# Designing a minibinder against an acyl-CoA thioesterase

Our target was an acyl-CoA thioesterase from a Paracoccaceae bacterium.

Target sequence: MSWRTQRRAEFQHCDAHGIVFFPRYLEMVDTVIEQYFRDHVGYDFHKMHVEDHRGVPTALLNIEFHAPSYLEDLLDFDLSVERAGKASVTIRIVISSGDETRVSLTTTRVQADMTSRRSTPWHDHVREKLNAT

Starting binder: SIELILSVDANNPKAVDFFLRMLKEALKIFPDIELRLRLKAGATEKLFKELLHTKKQAEAAGRASVSVTINGKKVSPPIS

The predicted pose of the binder on its target:
């Protein structure tokens, strides 16, 4: 069962032609993943980074480009979990506006201990939520 | 380091135009990029020429390494 949120393409996201450009897609995706961890998983980035000294660095990002997004578009982000391992998660996001798919992607994030820089298992309740998405 | 893959349906001209625009921006940020294309037989000599031009420019500038996969097969340089 997927998780959804909506964001508007703002002036700051666009190039001189009013088209959302590549770095801003990456920034929006990172924000959406952070929201997912906060609002759906219940493992906000303050708990993760500050209290647990962990992070979720990106290991893989595969982005497919379908159609451009334009200034003032309302973008629907549909997030699902393709799989969750002991210390990793592969997330699929489909970005659309008015039922037209604009960008789709998969990204693999690893739960990492930021002190040792090695992967560490998800807390059990976190992994349960990742698998339920 | 991040594995970055940019993908496109090469049979869709609008998607191809968008992909090429986004590739130019990605090359400013990432030193290594894999391109994955889906392509029907006989399509898009134009796209191949555009990709070779973009790859040549990035490599000549010393900025990036670009590899290409078409329908799941990696495209090798002629001599390797």
């Amino acid at each position: 069962m997927s998780w959804r949120t909506q964001r508007r393409a703002e002036f700051q996201h666009c190039d001189a032609h009013g088209i959302v450009f590549f770095p801003r897609y990456l920034e929006m995706v990172d924000t959406v993943i952070e929201q997912y961890f906060r609002d759906h998983v219940g493992y906000d980035f303050h708990k993760m980074h500050v209290e647990d000294h962990r992070g979720v660095p990106t290991a893989l990002l595969n982005i497919e480009f379908h159609a451009p997004s334009y200034l003032e578009d309302l973008l629907d982000f549909d997030l699902s979990v393709e799989r969750a391992g002991k210390a990793s998660v592969t997330i699929r996001i489909v970005i659309s506006s008015g039922d037209e798919t604009r960008v789709s992607l998969t990204t693999t994030r690893v739960q990492a201990d930021m002190t040792s820089r090695r992967s560490t298992p998800w807390h059990d309740h976190v992994r349960e939520k990742l698998n339920a998405t | 380091s991040i594995e970055l893959i940019l993908s496109v349906d090469a049979n869709n001209p609008k998607a191809v135009d968008f992909f090429l625009r986004m590739l130019k921006e990605a090359l400013k940020i990432f030193p290594d990029i894999e391109l994955r294309l889906r392509l029907k037989a006989g399509a898009t000599e134009k796209l191949f020429k555009e990709l070779l031009h973009t790859k040549k420019q990035a490599e000549a500038a010393g900025r990036a390494s670009v590899s290409v996969t078409i329908n799941g097969k990696k495209v090798s340089p002629p001599i390797s």

Every structure and binding outcome here was predicted by computer, and none was measured.

## The binder's first helix and first strand

We began with Ala15→Tyr and Phe19→Leu in the binder's first helix, and predicted affinity decreased sharply from the starting design. Ala15 had rested against the target's His66, and Phe19 against its Phe65. The mutant could not be placed reliably. Perhaps tyrosine crowded a tight spot, or leucine was a poor substitute for an aromatic ring.

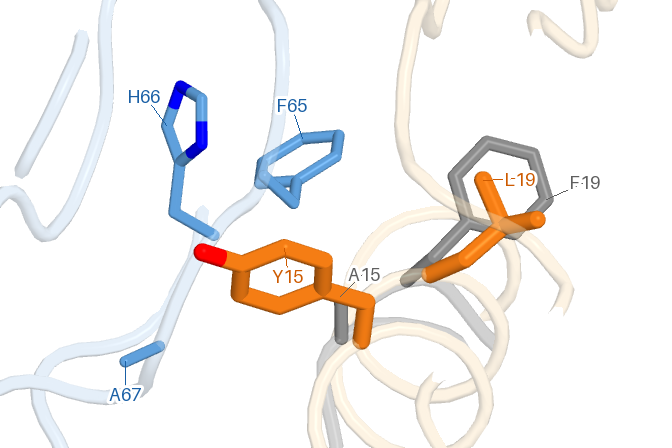
Ala15→Tyr and Phe19→Leu are overlaid on the earlier pose, with old side chains gray, new ones orange, and target Phe65, His66 and Ala67 blue. The close-ups each come from a single predicted structure, whose polar contacts are dashed; the description keeps to bonds found in a majority of the models.

Next came Asp9→Pro, Phe18→His and Phe19→Ile, together predicted to diminish binding greatly. The binder's loop residue Asp9 had only grazed target Glu64, but Phe18 had nestled among the target's Tyr25, Phe65, Ala67, Pro68 and Val103. A smaller, polar histidine probably suited that hydrophobic patch poorly, though with three mutations and no dependable complex, we could not assign blame.

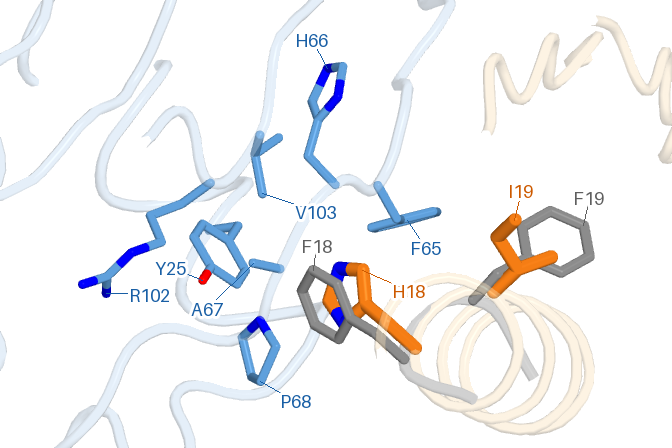
Phe18→His and Phe19→Ile are overlaid near target Tyr25, Phe65, Pro68 and Val103.

With Leu6→Tyr, Ser7→Lys and Ala26→Phe, predicted affinity decreased steeply. On the binder's first strand, Leu6 had touched target Phe22 and Phe65, while Ser7 had hydrogen-bonded to target Asn62. Ala26 had met the same Phe22 from the helix. No convincing complex emerged, possibly because two new rings competed for the space around one phenylalanine.

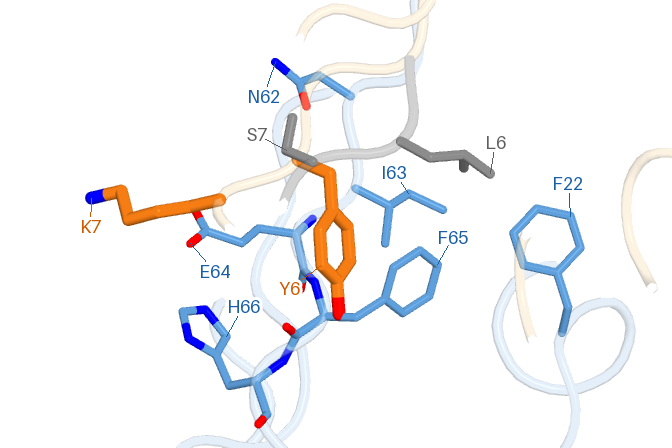
Leu6→Tyr and Ser7→Lys are overlaid beside target Phe22, Asn62 and Phe65.

The pair Ile5→Val and Lys14→Val was predicted to diminish binding. On the strand, Val5 kept the backbone hydrogen bonds to target Leu61 and Ile63 but, one carbon shorter, lost contact with Leu60. On the helix, Val14 gave up the salt bridge to target Glu100. Either loss could have mattered. Meanwhile, binder Lys40 replaced Arg38 as the partner of target Glu64.

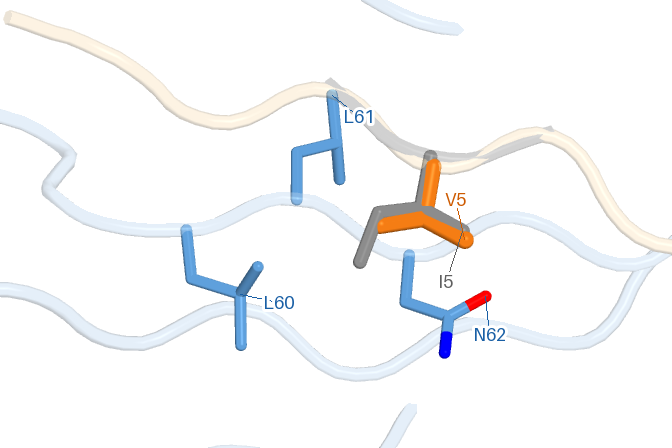
Ile5→Val is shown with target Leu60, Leu61 and Asn62.

Then came Lys14→Arg and Glu34→Pro, and predicted affinity increased. Arginine, with its broad, flat charged group, kept the salt bridge to target Glu100 and also leaned against Pro68. Binder loop position 34 made no lasting target contact before or after, although proline may have stiffened the loop. Lys40 again took over from Arg38 on the binder. Both mutations were carried forward in the best design so far.

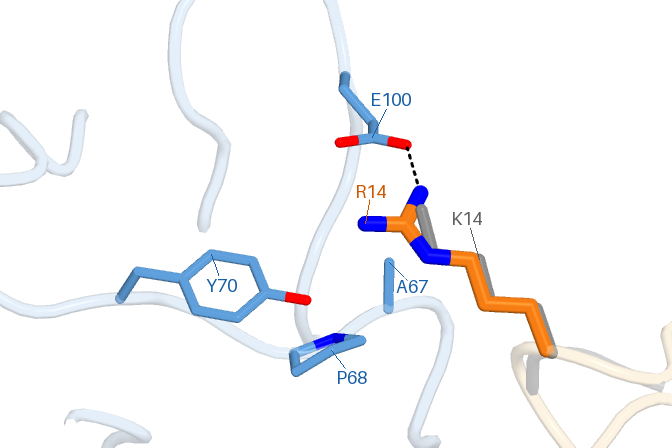
Lys14→Arg is shown with target Pro68, Tyr70 and Glu100.

## The paired strands and their surroundings

On that new background, Ile2→Asp, Leu4→Gln and Ile5→Val were predicted to diminish binding severely. The original side chains had lain along the target, Ile2 against its Thr58, Leu4 against its Leu61, and Ile5 against its Leu60 and Asn62. The mutant found no trustworthy position, plausibly because this stretch had lost so much hydrophobic surface.

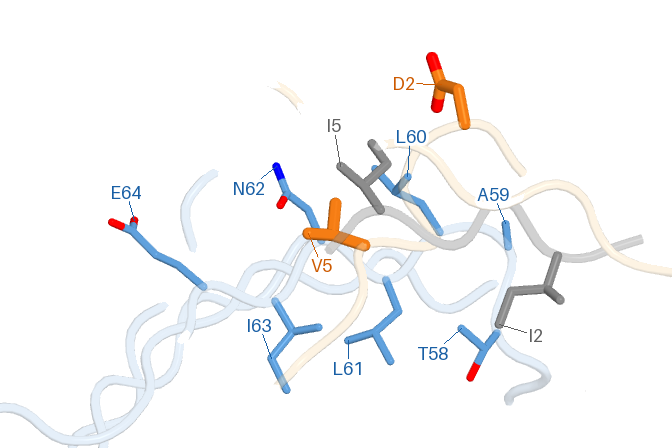
Ile2→Asp and Ile5→Val are overlaid along target Thr58 through Glu64.

For Ile5→Val, Arg14→Ala and Pro34→Glu, the result was a large decrease in predicted affinity. Valine again lost target Leu60, alanine could reach neither Glu100 nor Pro68 on the target, and position 34 stayed out of contact. Binder Leu4 gained target Phe22, while Ile2 left target Thr58. As in the earlier double-valine mutant, a shortened strand side chain and a missing charge came together, so we could not separate them.

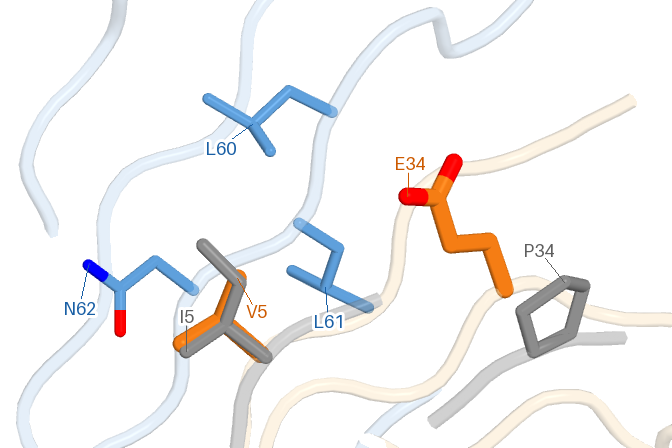
The mutant with Ile5→Val and Pro34→Glu is shown near target Leu60, Leu61 and Asn62.

The combination of Glu3→Arg, Ser7→Tyr and Arg21→Tyr was predicted to diminish binding strongly. Both strand positions kept their backbone pairing, and Tyr21 on the helix even gained a hydrogen bond to target Asp15. But Tyr7 lost serine's hydrogen bond to target Asn62, and binder Phe18 slipped off target Tyr25. Those losses may have outweighed the gain.

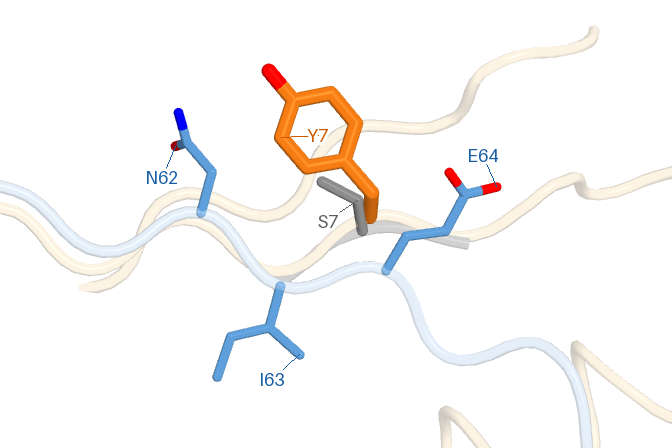
Ser7→Tyr is shown with target Asn62, Ile63 and Glu64.

## Where helix and strand met the target's phenylalanines

When Asp9→Leu was paired with Ile29→Met, predicted affinity decreased greatly. Asp9 had hardly met the target, whereas Ile29, at the end of the helix, had rested on target Pro23. The mutant's placement was uncertain. Flexible methionine may have fitted less snugly than branched isoleucine, or the loop may have needed aspartate to hold its shape.

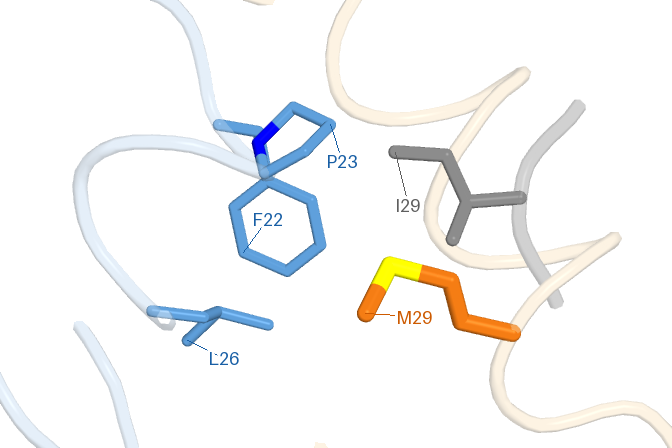
Ile29→Met is shown with target Phe22, Pro23 and Leu26.

Three helix mutations, Arg14→Leu, Phe19→His and Ala26→Val, were predicted to diminish binding drastically. With no reliable complex, we could reason only from the old contacts. Leucine had no charge to offer target Glu100, histidine brought polarity beside target Phe65, and valine added a branch where little alanine had met target Phe22.

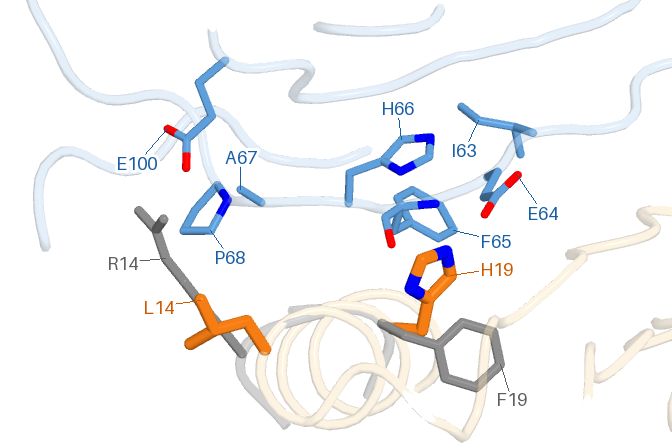
Arg14→Leu and Phe19→His are overlaid near target Phe65, Pro68 and Glu100.

Back on the strand, Leu4→Glu and Ile5→Met brought a steep decrease in predicted affinity. Leu4 had lain against target Leu61, a neighbor unlikely to welcome a charge. At position 5, methionine removed the beta-branched shape that favors strands and had fitted against target Leu60 and Asn62. No dependable arrangement emerged to check either idea.

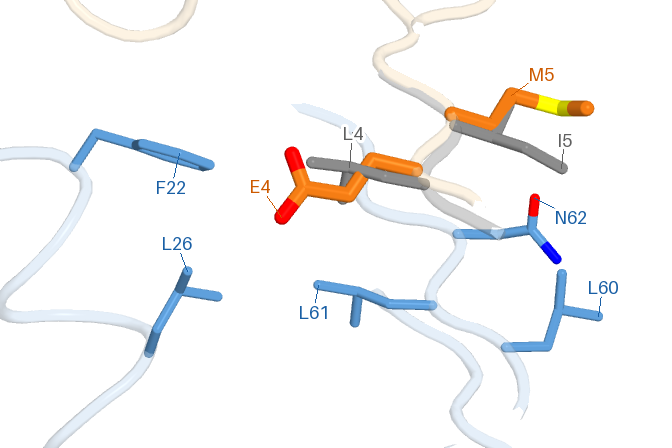
Leu4→Glu and Ile5→Met are shown with target Phe22, Leu60, Leu61 and Asn62.

The mutant carrying Ile5→Val, Ser7→Gln and Phe19→Tyr showed a large decrease in predicted affinity, and its position on the target was unresolved. Glutamine may have been too long to reproduce serine's hydrogen bond to target Asn62, and tyrosine added a hydroxyl to the ring that had met target Phe65. Even conservative-looking mutations were poorly tolerated in combination.

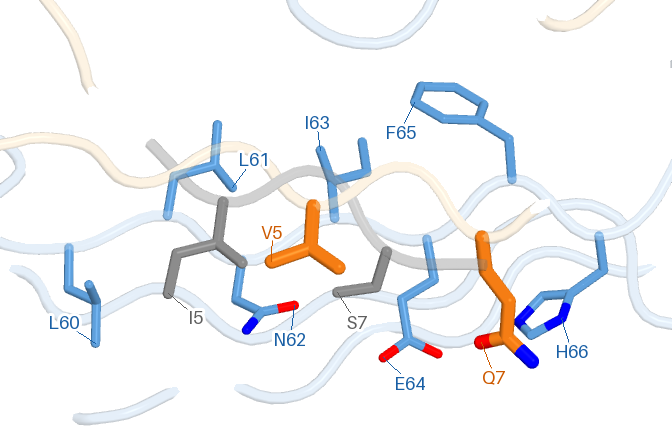
Ile5→Val and Ser7→Gln are overlaid along target Leu60 through His66.

With Ala15→Ser and Glu25→Asp, predicted affinity stayed about level. Ser15 remained against target His66 and added a hydrogen bond to its backbone. Asp25 kept contact with target Phe21 and also touched Phe22. The new hydrogen bond may merely have repaid the cost of displacing water. Neither helix mutation was carried forward.

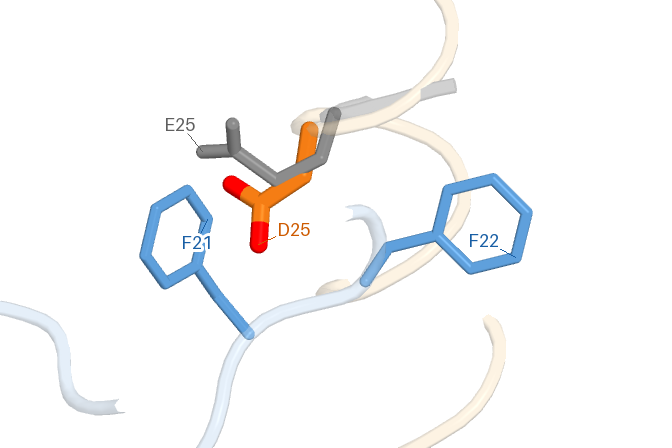
Glu25→Asp is shown with target Phe21 and Phe22.

Together, Leu4→Asp and Phe19→Met were predicted to diminish binding heavily. Aspartate put a charge where leucine had met target Leu61, and methionine removed the ring beside target Phe65. Like every earlier mutant that made position 4 polar or replaced Phe19, this one could not be placed with confidence, though none had tested either change alone.

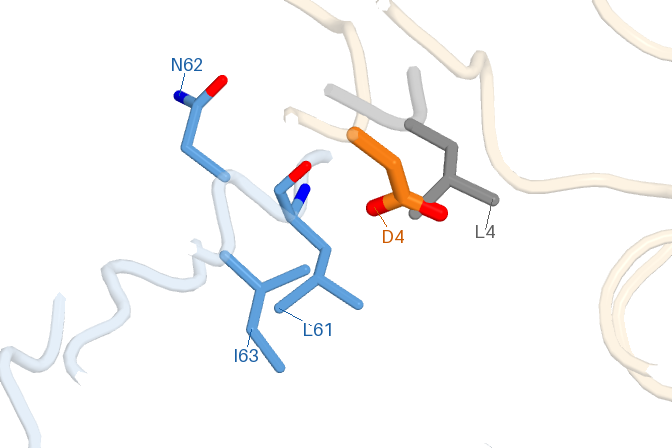
Leu4→Asp is shown with target Leu61, Asn62 and Ile63.

## The binder's N-terminus and the charged contacts

After Glu3→Thr and Ala26→Met, predicted affinity decreased sharply. Yet Thr3 kept the backbone hydrogen bonds to target Ala59 and Leu61 and the contact with Leu60, and Met26 still touched target Phe22. Binder Phe18 did lose target Tyr25, perhaps because the larger methionine nudged the helix, but the contacts did not fully explain so large a drop.

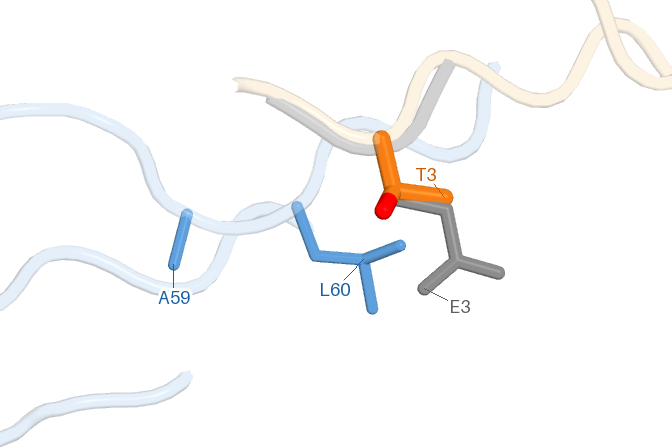
Glu3→Thr is shown with target Ala59 and Leu60.

The combination of Ile2→Met, Arg21→Lys and Phe48→Leu was predicted to boost binding. Arg21 had only brushed target Ile19, whereas Lys21 settled against it and formed a salt bridge with target Asp15. Met2 kept the contact with target Thr58, and position 48, in the second helix, stayed out of the interface. The salt bridge offered the most visible explanation, although no mutant isolated it. All three mutations joined the best design so far.

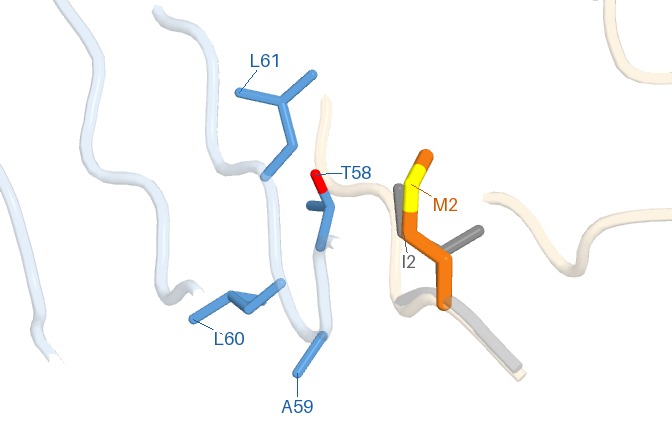
Ile2→Met is shown with target Thr58, Ala59, Leu60 and Leu61.

From there, Leu4→Ala, Arg14→His and Lys40→Ala produced a large decrease in predicted affinity. Ala4 scarcely reached target Leu61. His14 touched target Pro68 but lost the salt bridge to Glu100, and Ala40, in a loop, lost the one to target Glu64. Binder Leu6 also traded target Phe22 for Ile63. The damage may well have been shared among these sites.

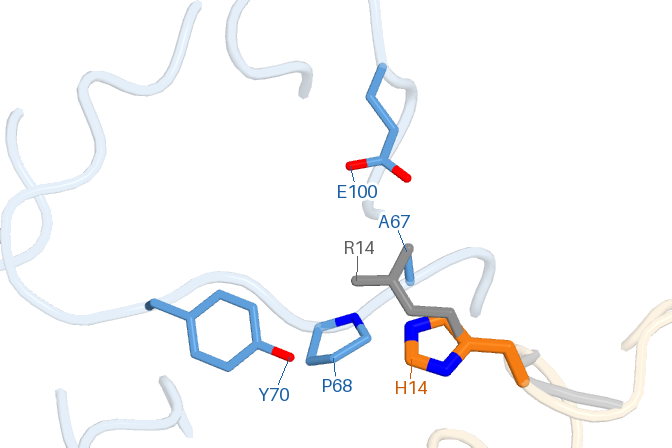
Arg14→His is shown with target Pro68, Tyr70 and Glu100.

## The interface as a whole

The best design overall carried Ile2→Met, Lys14→Arg, Arg21→Lys, Glu34→Pro and Phe48→Leu. Its predicted affinity had increased greatly over the start, and its interface was modelled with confidence.

Final binder: SMELILSVDANNPRAVDFFLKMLKEALKIFPDIPLRLRLKAGATEKLLKELLHTKKQAEAAGRASVSVTINGKKVSPPIS

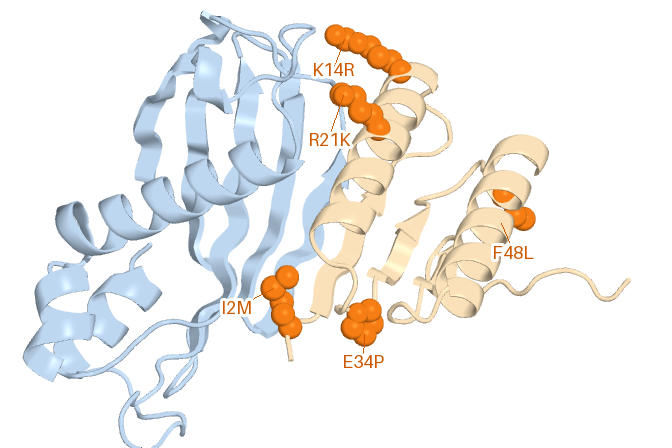
The final complex is shown with the target pale blue, the binder pale orange, and side chains that differ from the start as orange spheres.

So what did this target want? First, the predictions favored a binder strand whose backbone, at positions 3, 5 and 7, paired with the target's strand from Ala59 to Phe65. They preferred hydrophobic side chains at 2, 4 and 5, with full-sized leucine and isoleucine at the latter two, and a small serine at 7 to meet target Asn62.

Second, they favored a hydrophobic face over target Phe22, Phe65 and their neighbors. The binder supplied aromatic Phe18 and Phe19, supported by Leu6, Met22, Ile29 and Phe30, with small residues at 15 and 26. Third, they favored positive charges at binder positions 14, 21 and 40, facing target Glu100, Asp15 and Glu64 respectively.

The predictions disfavored polarity at position 4, a shorter side chain at 5, bulk at 7, 15 or 26, replacement of Phe18 or Phe19, and loss of the charge at 14. Because every mutant combined mutations, each of these preferences remained an inference.